The target was a DUF5071 domain-containing protein from Alphaproteobacteria.

Target sequence: MTQEAVSRLCRIVPVLSDQLGPAQLDAAVRLLDALVHPLSSDDIRALMRLLPREGDLAHGLNWTILHAIEASPDWPLWDTLEDRESERVRIFLVRLANDGCHPPWERGEG

Starting minibinder sequence: PTIEEKLEEEKKENPEQKDLFEKALKHLREGKDPLDDLKDIQEVLFFINDYDAAYRVRNIYIEIVRQQQ

Modelled complex:
């Protein structure tokens, strides 16, 4: 189940982008500030769908979302991180590796 | 405080990123768009897990976007 702030954010925009109008930007900031932490796994999956696959920071809101996801005790959700062709997946993986956290498919020694 | 004053304070508070902030300040003072510079700074600050600084730079970024609208 996703929390109300996440559901509302998804209704405002299908993807967060640098092209948000002023009212959408203000609403997105308010909703991100209103997130209830820790995020559930459903919240994480919904927010990851709002992130552009490549190139667009949504004025830095993508970093706000990334931080909120990483603060969840349910994170990492390794099944969301299998597509290394996605720039956002690579960003998460680099950050996890810097914290000493490696995906199970890379830690296997047998 | 002005955008310039906020960036000078962030440069002072984040000396390891001084060169990046100086680049953003140079562009701002020349009337060029500093948003790409601030994007780069946010990325570095998230890379080193300085979320408080990254959040402050994000807010400066958004303030500039609002002024451009």

All structures and effects on binding described here are computed predictions, presumably reasonable but never measured.

## Step 1: D50N

Benchmarked against the starting design, the D50N variant ranked higher for predicted binding. Binder position 50 lay in the loop between helices 3 and 4, and neither Asp50 nor Asn50 kept up a contact with the target. The swap removed a negative charge with little change in shape, which may have suited the loop or the overall electrostatics, but the contacts did not explain the gain. This variant became the current lead.

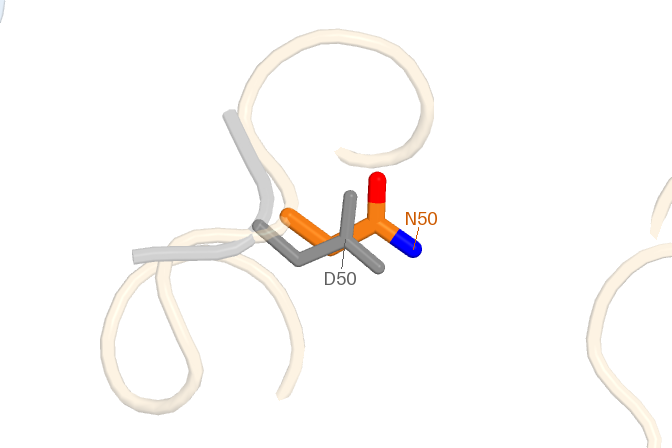
The D50N swap, with no target residue near enough to draw; in the close-ups the old side chain is gray, the new one orange and any target residues blue. In every panel, a dashed line is a polar contact in that particular model; some don't hold up in repeat predictions, and the text doesn't count them.

## Step 2: L38I

When L38I was made in the current lead, predicted binding went down sharply. Leu38, in binder helix 3, had no lasting contact with the target, yet the Ile38 variant could not be placed on it reliably. Isoleucine branches next to the backbone and is less comfortable in a helix, so the swap may have disturbed the binder's own packing. Leu38 stayed.

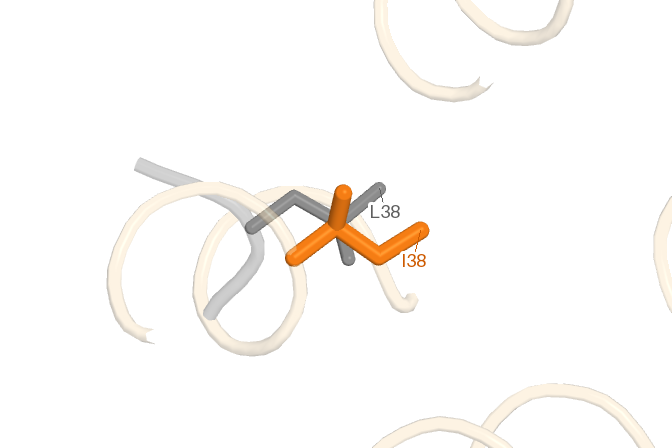
The L38I swap, with no target residue close enough to appear.

## Step 3: F46Q

The prediction for F46Q was a large setback. In binder helix 3, Phe46 had rested against the target's Trp63, Leu66, His67 and Arg95, whereas with Gln46 no dependable binding arrangement emerged. Those target side chains offer rings and aliphatic surface, which a flexible, polar amide would presumably cover much less well than a phenyl ring. The swap was dropped.

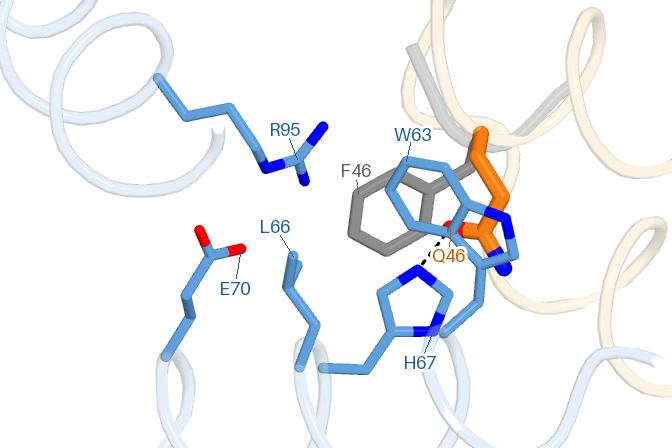
F46Q beside target residues Trp63, Leu66, His67, Glu70 and Arg95.

## Step 4: Q42L

With Q42L in place, modelled binding was far weaker than for the current lead. Gln42, in binder helix 3, had only grazed the target's His59, Gly60 and Trp63, but with leucine the binder's position on the target became uncertain. Such light contacts hardly accounted for so large a loss, though the site may need a neutral side chain able to hydrogen bond. Gln42 was retained.

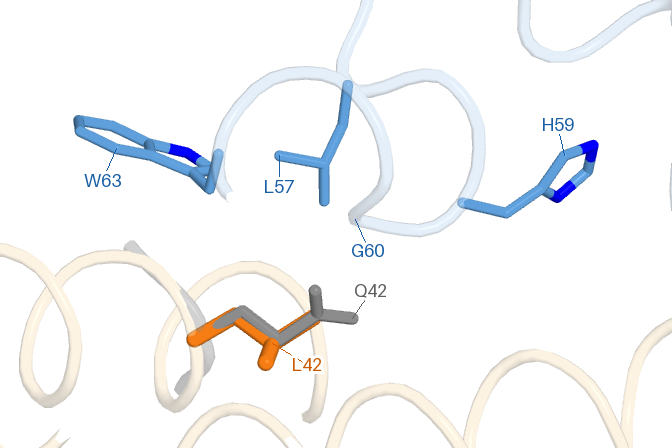
Q42L with the target's Leu57, His59, Gly60 and Trp63.

## Step 5: I48A

Judged against the current lead, I48A conferred greatly improved predicted binding. Neither isoleucine nor alanine at this position in binder helix 3 engaged the target steadily. Elsewhere, however, the binder's Gln42 gained a hydrogen bond to the backbone of target His59. Alanine is small and favors helices, so it may have let helix 3 settle into a better position, an indirect effect. I48A was carried forward alongside D50N.

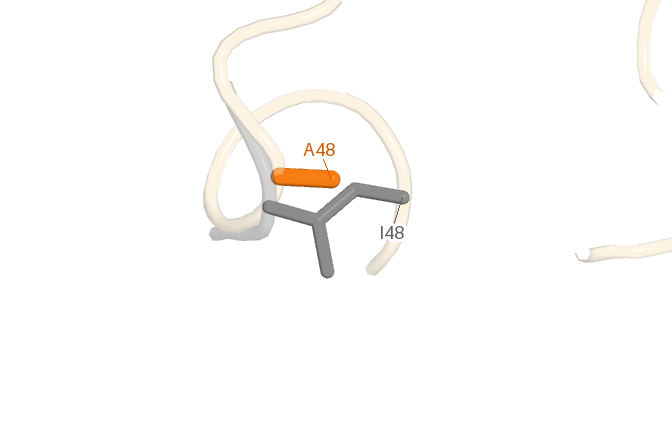
The I48A swap, with no target residue within drawing range.

## Step 6: Y51G

Set against the current lead, the Y51G variant ranked far lower for computed binding. Tyr51, in binder helix 4, had lain against target His67 and hydrogen bonded to target Arg95. Gly51 merely brushed His67, and the bond from binder Gln42 to the target's His59 backbone also disappeared. Losing both ring and hydroxyl probably did the damage, and glycine may have loosened the helix too. The lead kept Tyr51.

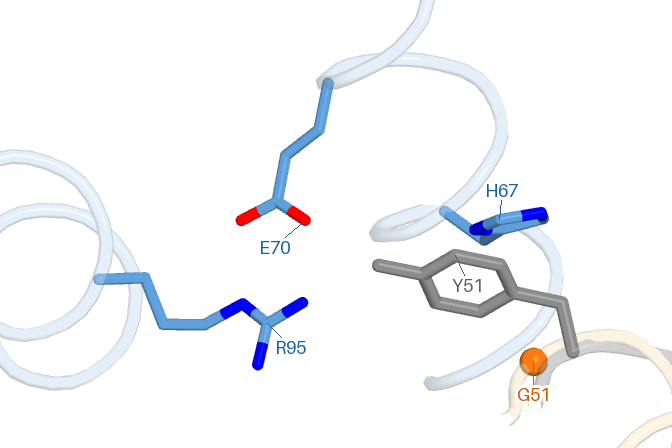
Y51G near target His67, Glu70 and Arg95.

## Step 7: R66H

Making R66H in this binder sent predicted binding down. Near the end of binder helix 4, Arg66 had formed a salt bridge with target Asp26. His66 hydrogen bonded to that aspartate and leaned on target Pro22, while binder Gln42 lost its bond to the target backbone. A shorter, mostly neutral histidine was plausibly a poorer partner for the carboxylate than a charged arginine. The swap was not kept.

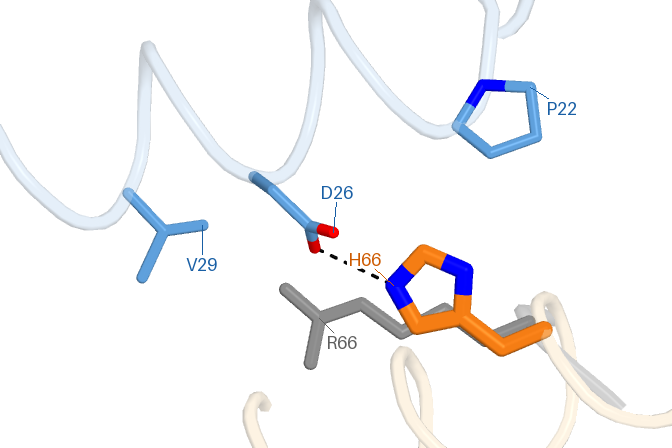
R66H alongside the target's Pro22, Asp26 and Val29.

## Step 8: R58Q

R58Q amounted to a major setback in the predictions. From binder helix 4, Arg58 had made a salt bridge with target Asp33, lain along target Gly60 and Leu61, and hydrogen bonded to target Thr64. Gln58 still reached Thr64 and Gly60, even bonding to the Gly60 backbone, but gave up Asp33 and Leu61.

The binder also lost the Gln42 bond to target His59 and the contact of its Ile62 with target Leu25, while its Phe46 gained a backbone hydrogen bond to target Arg95. Hydrogen bonding alone apparently could not replace arginine's charge and reach, and Arg58 remained.

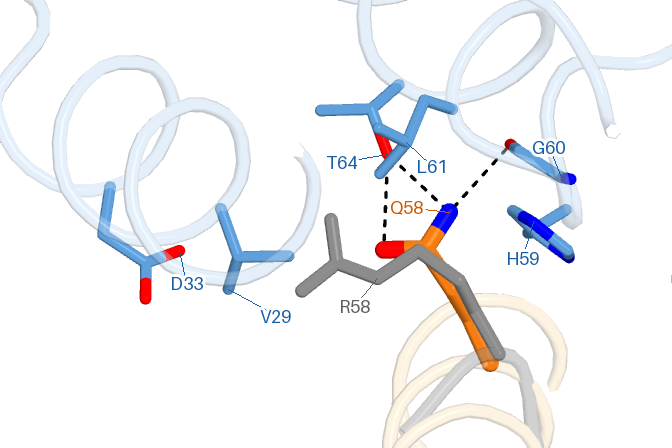
R58Q among target residues Val29, Asp33, His59, Gly60, Leu61 and Thr64.

## Step 9: Y51N

With Y51N in place, binding was predicted to be much weaker than for the current lead. The binder's Asn51 touched target His67 and hydrogen bonded to it, but lacked tyrosine's bond to target Arg95. Binder Gln42 traded its bond to target His59 for contact with target Trp63, and the backbone of binder Phe46 bonded to Arg95. Taken with the glycine result, this suggested that position 51 needed a side chain large enough to engage His67 and Arg95 together. The lead was unchanged.

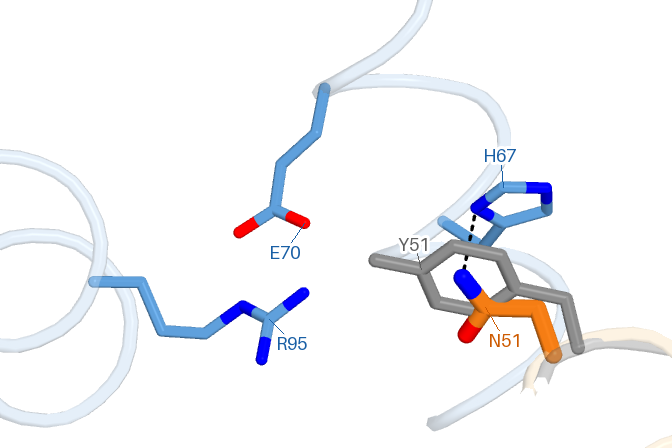
Y51N with His67, Glu70 and Arg95 of the target.

## Step 10: R58W

Compared with the current lead, R58W conferred greatly diminished binding in the model. The variant had no trustworthy placement, so no contacts could be assigned to binder Trp58. Tryptophan cannot reproduce arginine's salt bridge with target Asp33, and its rigid ring may have fitted poorly where the slender arginine ran past target Gly60 and Leu61. The swap was discarded.

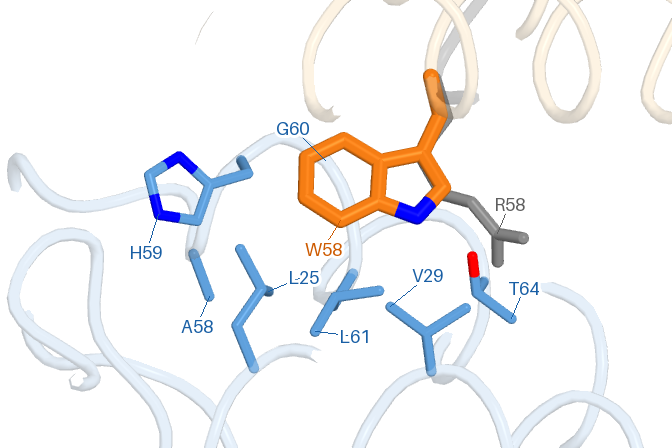
R58W laid onto the earlier design's pose, with target Leu25, Val29, Ala58, His59, Gly60, Leu61 and Thr64.

## Step 11: Q42E

Benchmarked against the current lead, the Q42E variant ranked far lower for expected binding. Binder Gln42 had hydrogen bonded to the backbone of target His59; Glu42 sat against target Trp63 instead. The binder's Lys39 came away from target Leu57, and its Arg58 from target Gly60 and Leu61. A new hydrogen bond from binder Tyr61 to target His59 and a contact between binder Ile62 and target Val29 did not compensate.

Glutamate has nearly the shape of glutamine but, like leucine, has no side-chain hydrogen bond donor, which may be why both fared badly. Gln42 stayed.

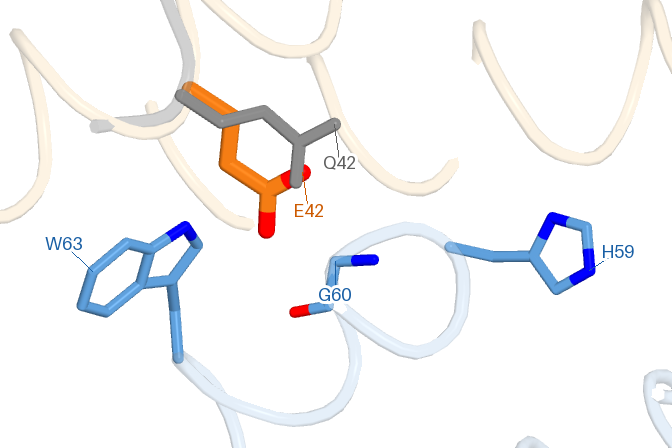
Q42E next to target His59, Gly60 and Trp63.

## Step 12: F46W

Once F46W was made, computed binding fell steeply. Binder Trp46 still met the target's Trp63 and His67, but lost phenylalanine's packing against target Leu66 and Arg95, holding the latter through a backbone hydrogen bond instead. Binder Gln42 also lost its bond to target His59. The larger indole probably could not seat itself as the phenyl ring had, so being aromatic was not enough. Phe46 was kept.

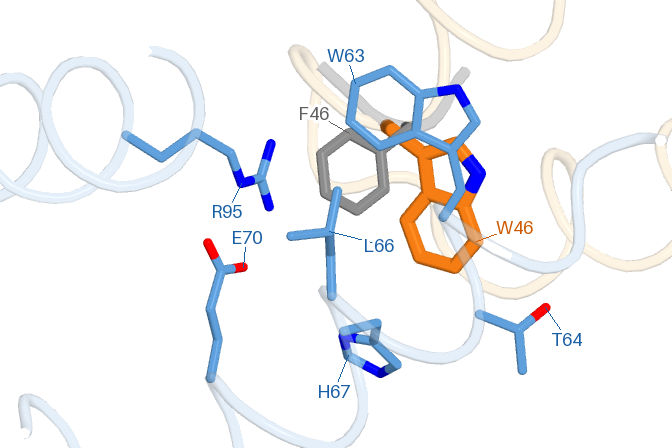
F46W with target residues Trp63, Thr64, Leu66, His67, Glu70 and Arg95.

## Step 13: Y61H

For Y61H, the predicted result was an improvement. In binder helix 4, Tyr61 had rested against target His59, and His61 did the same. A smaller polar ring may have suited this target loop better, although the unchanged contact left the reason open. Y61H joined D50N and I48A in the current lead.

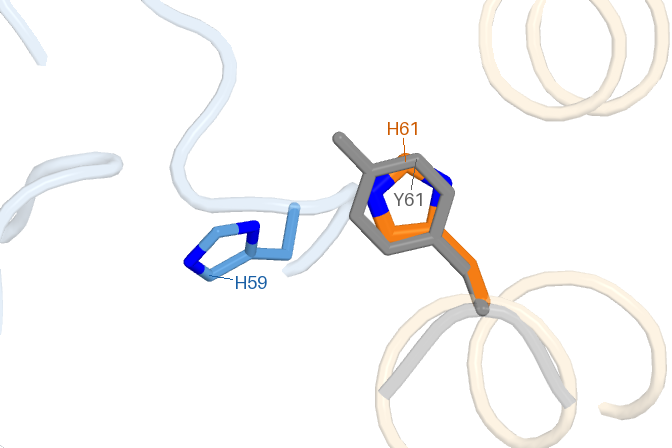
Y61H beside the target's His59.

## Step 14: F46W with His61 present

With F46W in place again, modelled binding was far weaker than for the current lead. As before, binder Trp46 kept target Trp63 and His67, lost target Leu66, and exchanged packing against target Arg95 for a backbone hydrogen bond. This time binder Asn49 lost its bond to Arg95 and binder Ile62 left target His59, while binder Lys39 gained a salt bridge with target Asp18.

The knock-on changes differed between the two backgrounds while the local change repeated, pointing to poor fit at position 46 itself. The swap was again set aside.

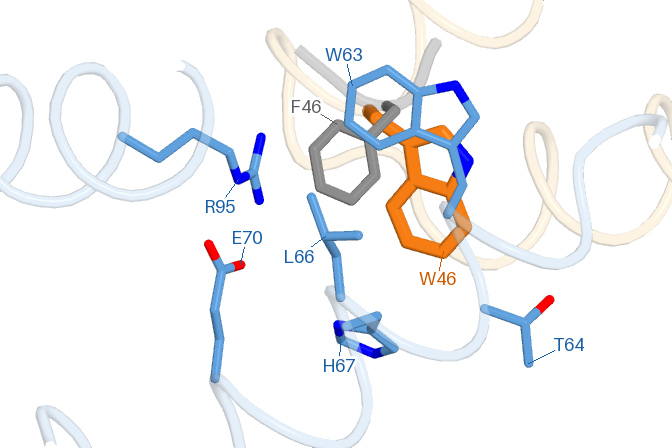
F46W in the His61 binder, with target Trp63, Thr64, Leu66, His67, Glu70 and Arg95.

## Step 15: R58E

Judged against the current lead, R58E brought severely diminished predicted binding. No convincing complex emerged with binder Glu58. The swap put a negative charge where arginine had paired with target Asp33, presumably turning attraction into repulsion, and shortened the chain that had lain along target Gly60 and Leu61. Like glutamine and tryptophan, glutamate lacked the positive charge this site seemed to want. Arg58 stayed in the lead.

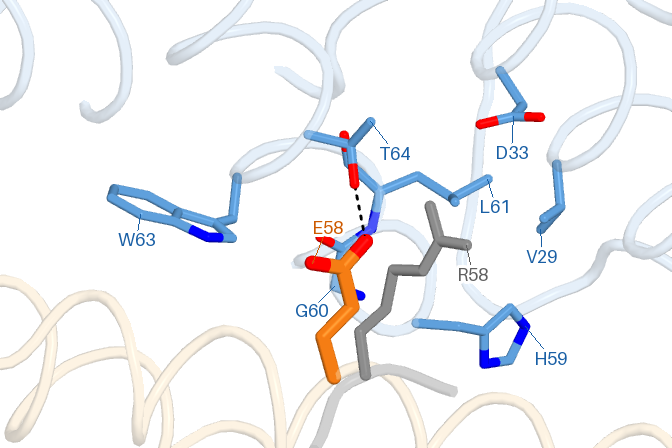
R58E amid the target's Val29, Asp33, His59, Gly60, Leu61, Trp63 and Thr64.

## Step 16: F47M

Relative to the current lead, the F47M variant ranked lower for predicted binding. Phe47, in binder helix 3, had nestled against target Trp63 and Ile91. Met47 kept both and also reached target Arg95, while binder Lys39 gained a salt bridge with target Asp18 and binder Phe46 a backbone bond to Arg95. The added contacts did not make a better design, perhaps because a flat, rigid ring matched this hydrophobic patch better than a flexible chain. Phe47 was retained.

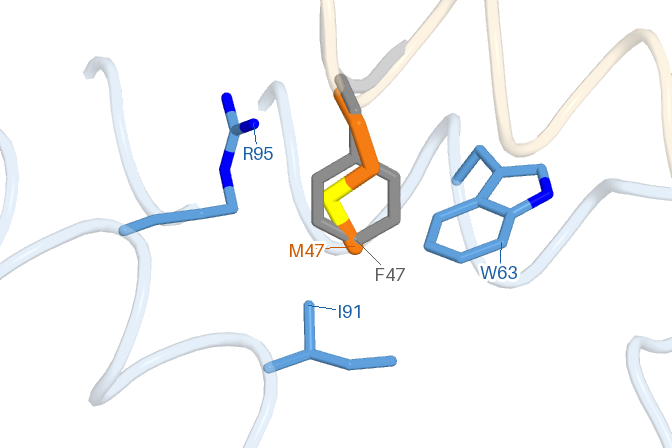
F47M with target Trp63, Ile91 and Arg95.

## Step 17: K39I

When K39I was made in this binder, expected binding went down. Lys39, in binder helix 3, had lain against target Leu57; Ile39 kept that contact and added target His59. The contacts therefore did not explain the loss. Removing a positive charge or putting a beta-branched residue in the helix may have outweighed the extra packing, and the swap was not carried forward.

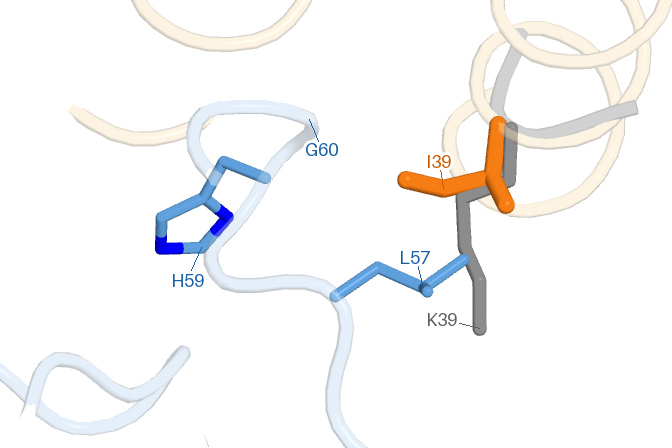
K39I near Leu57, His59 and Gly60 of the target.

## The resulting design

The best design overall carried D50N, I48A and Y61H. It ranked far above the starting binder for predicted binding, and its interface was modelled with confidence.

Final sequence: PTIEEKLEEEKKENPEQKDLFEKALKHLREGKDPLDDLKDIQEVLFFANNYDAAYRVRNIHIEIVRQQQ

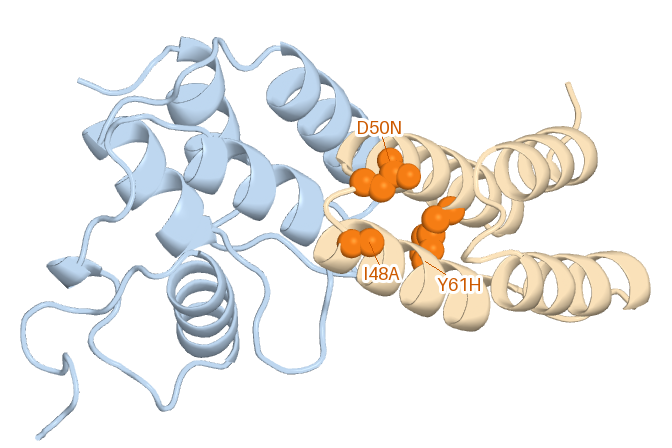
The whole final complex, with the target pale blue, the binder pale orange and the side chains changed by D50N, I48A and Y61H as orange spheres.

## What this target wants from a binder

The predictions favored well-fitted aromatic rings against the target surface around Trp63, His67 and Arg95. Binder position 46 preferred phenylalanine to either polar glutamine or larger tryptophan, and position 47 preferred it to methionine. At binder position 51, tyrosine spanned His67 and Arg95 as the smaller replacements could not.

They also favored positive charge opposite the target's aspartates, above all binder Arg58 at target Asp33, and less critically binder Arg66 at target Asp26. Along the target loop from Leu57 to Gly60, the preferred binder residues were lysine at 39, the neutral amide of glutamine at 42, and histidine over tyrosine at 61. The binder's Glu43, Asn49, Tyr55, Ile62, Val65 and Gln69 completed the modelled interface but were never varied.

Away from direct contact, the predictions favored asparagine at binder position 50, alanine at 48 and keeping leucine at 38, so these supporting positions deserved attention too. The changes to avoid were removing or reversing the interface's positive charges, replacing the rings at 46, 47 and 51, and making position 42 hydrophobic or acidic, even when a swap brought new contacts elsewhere.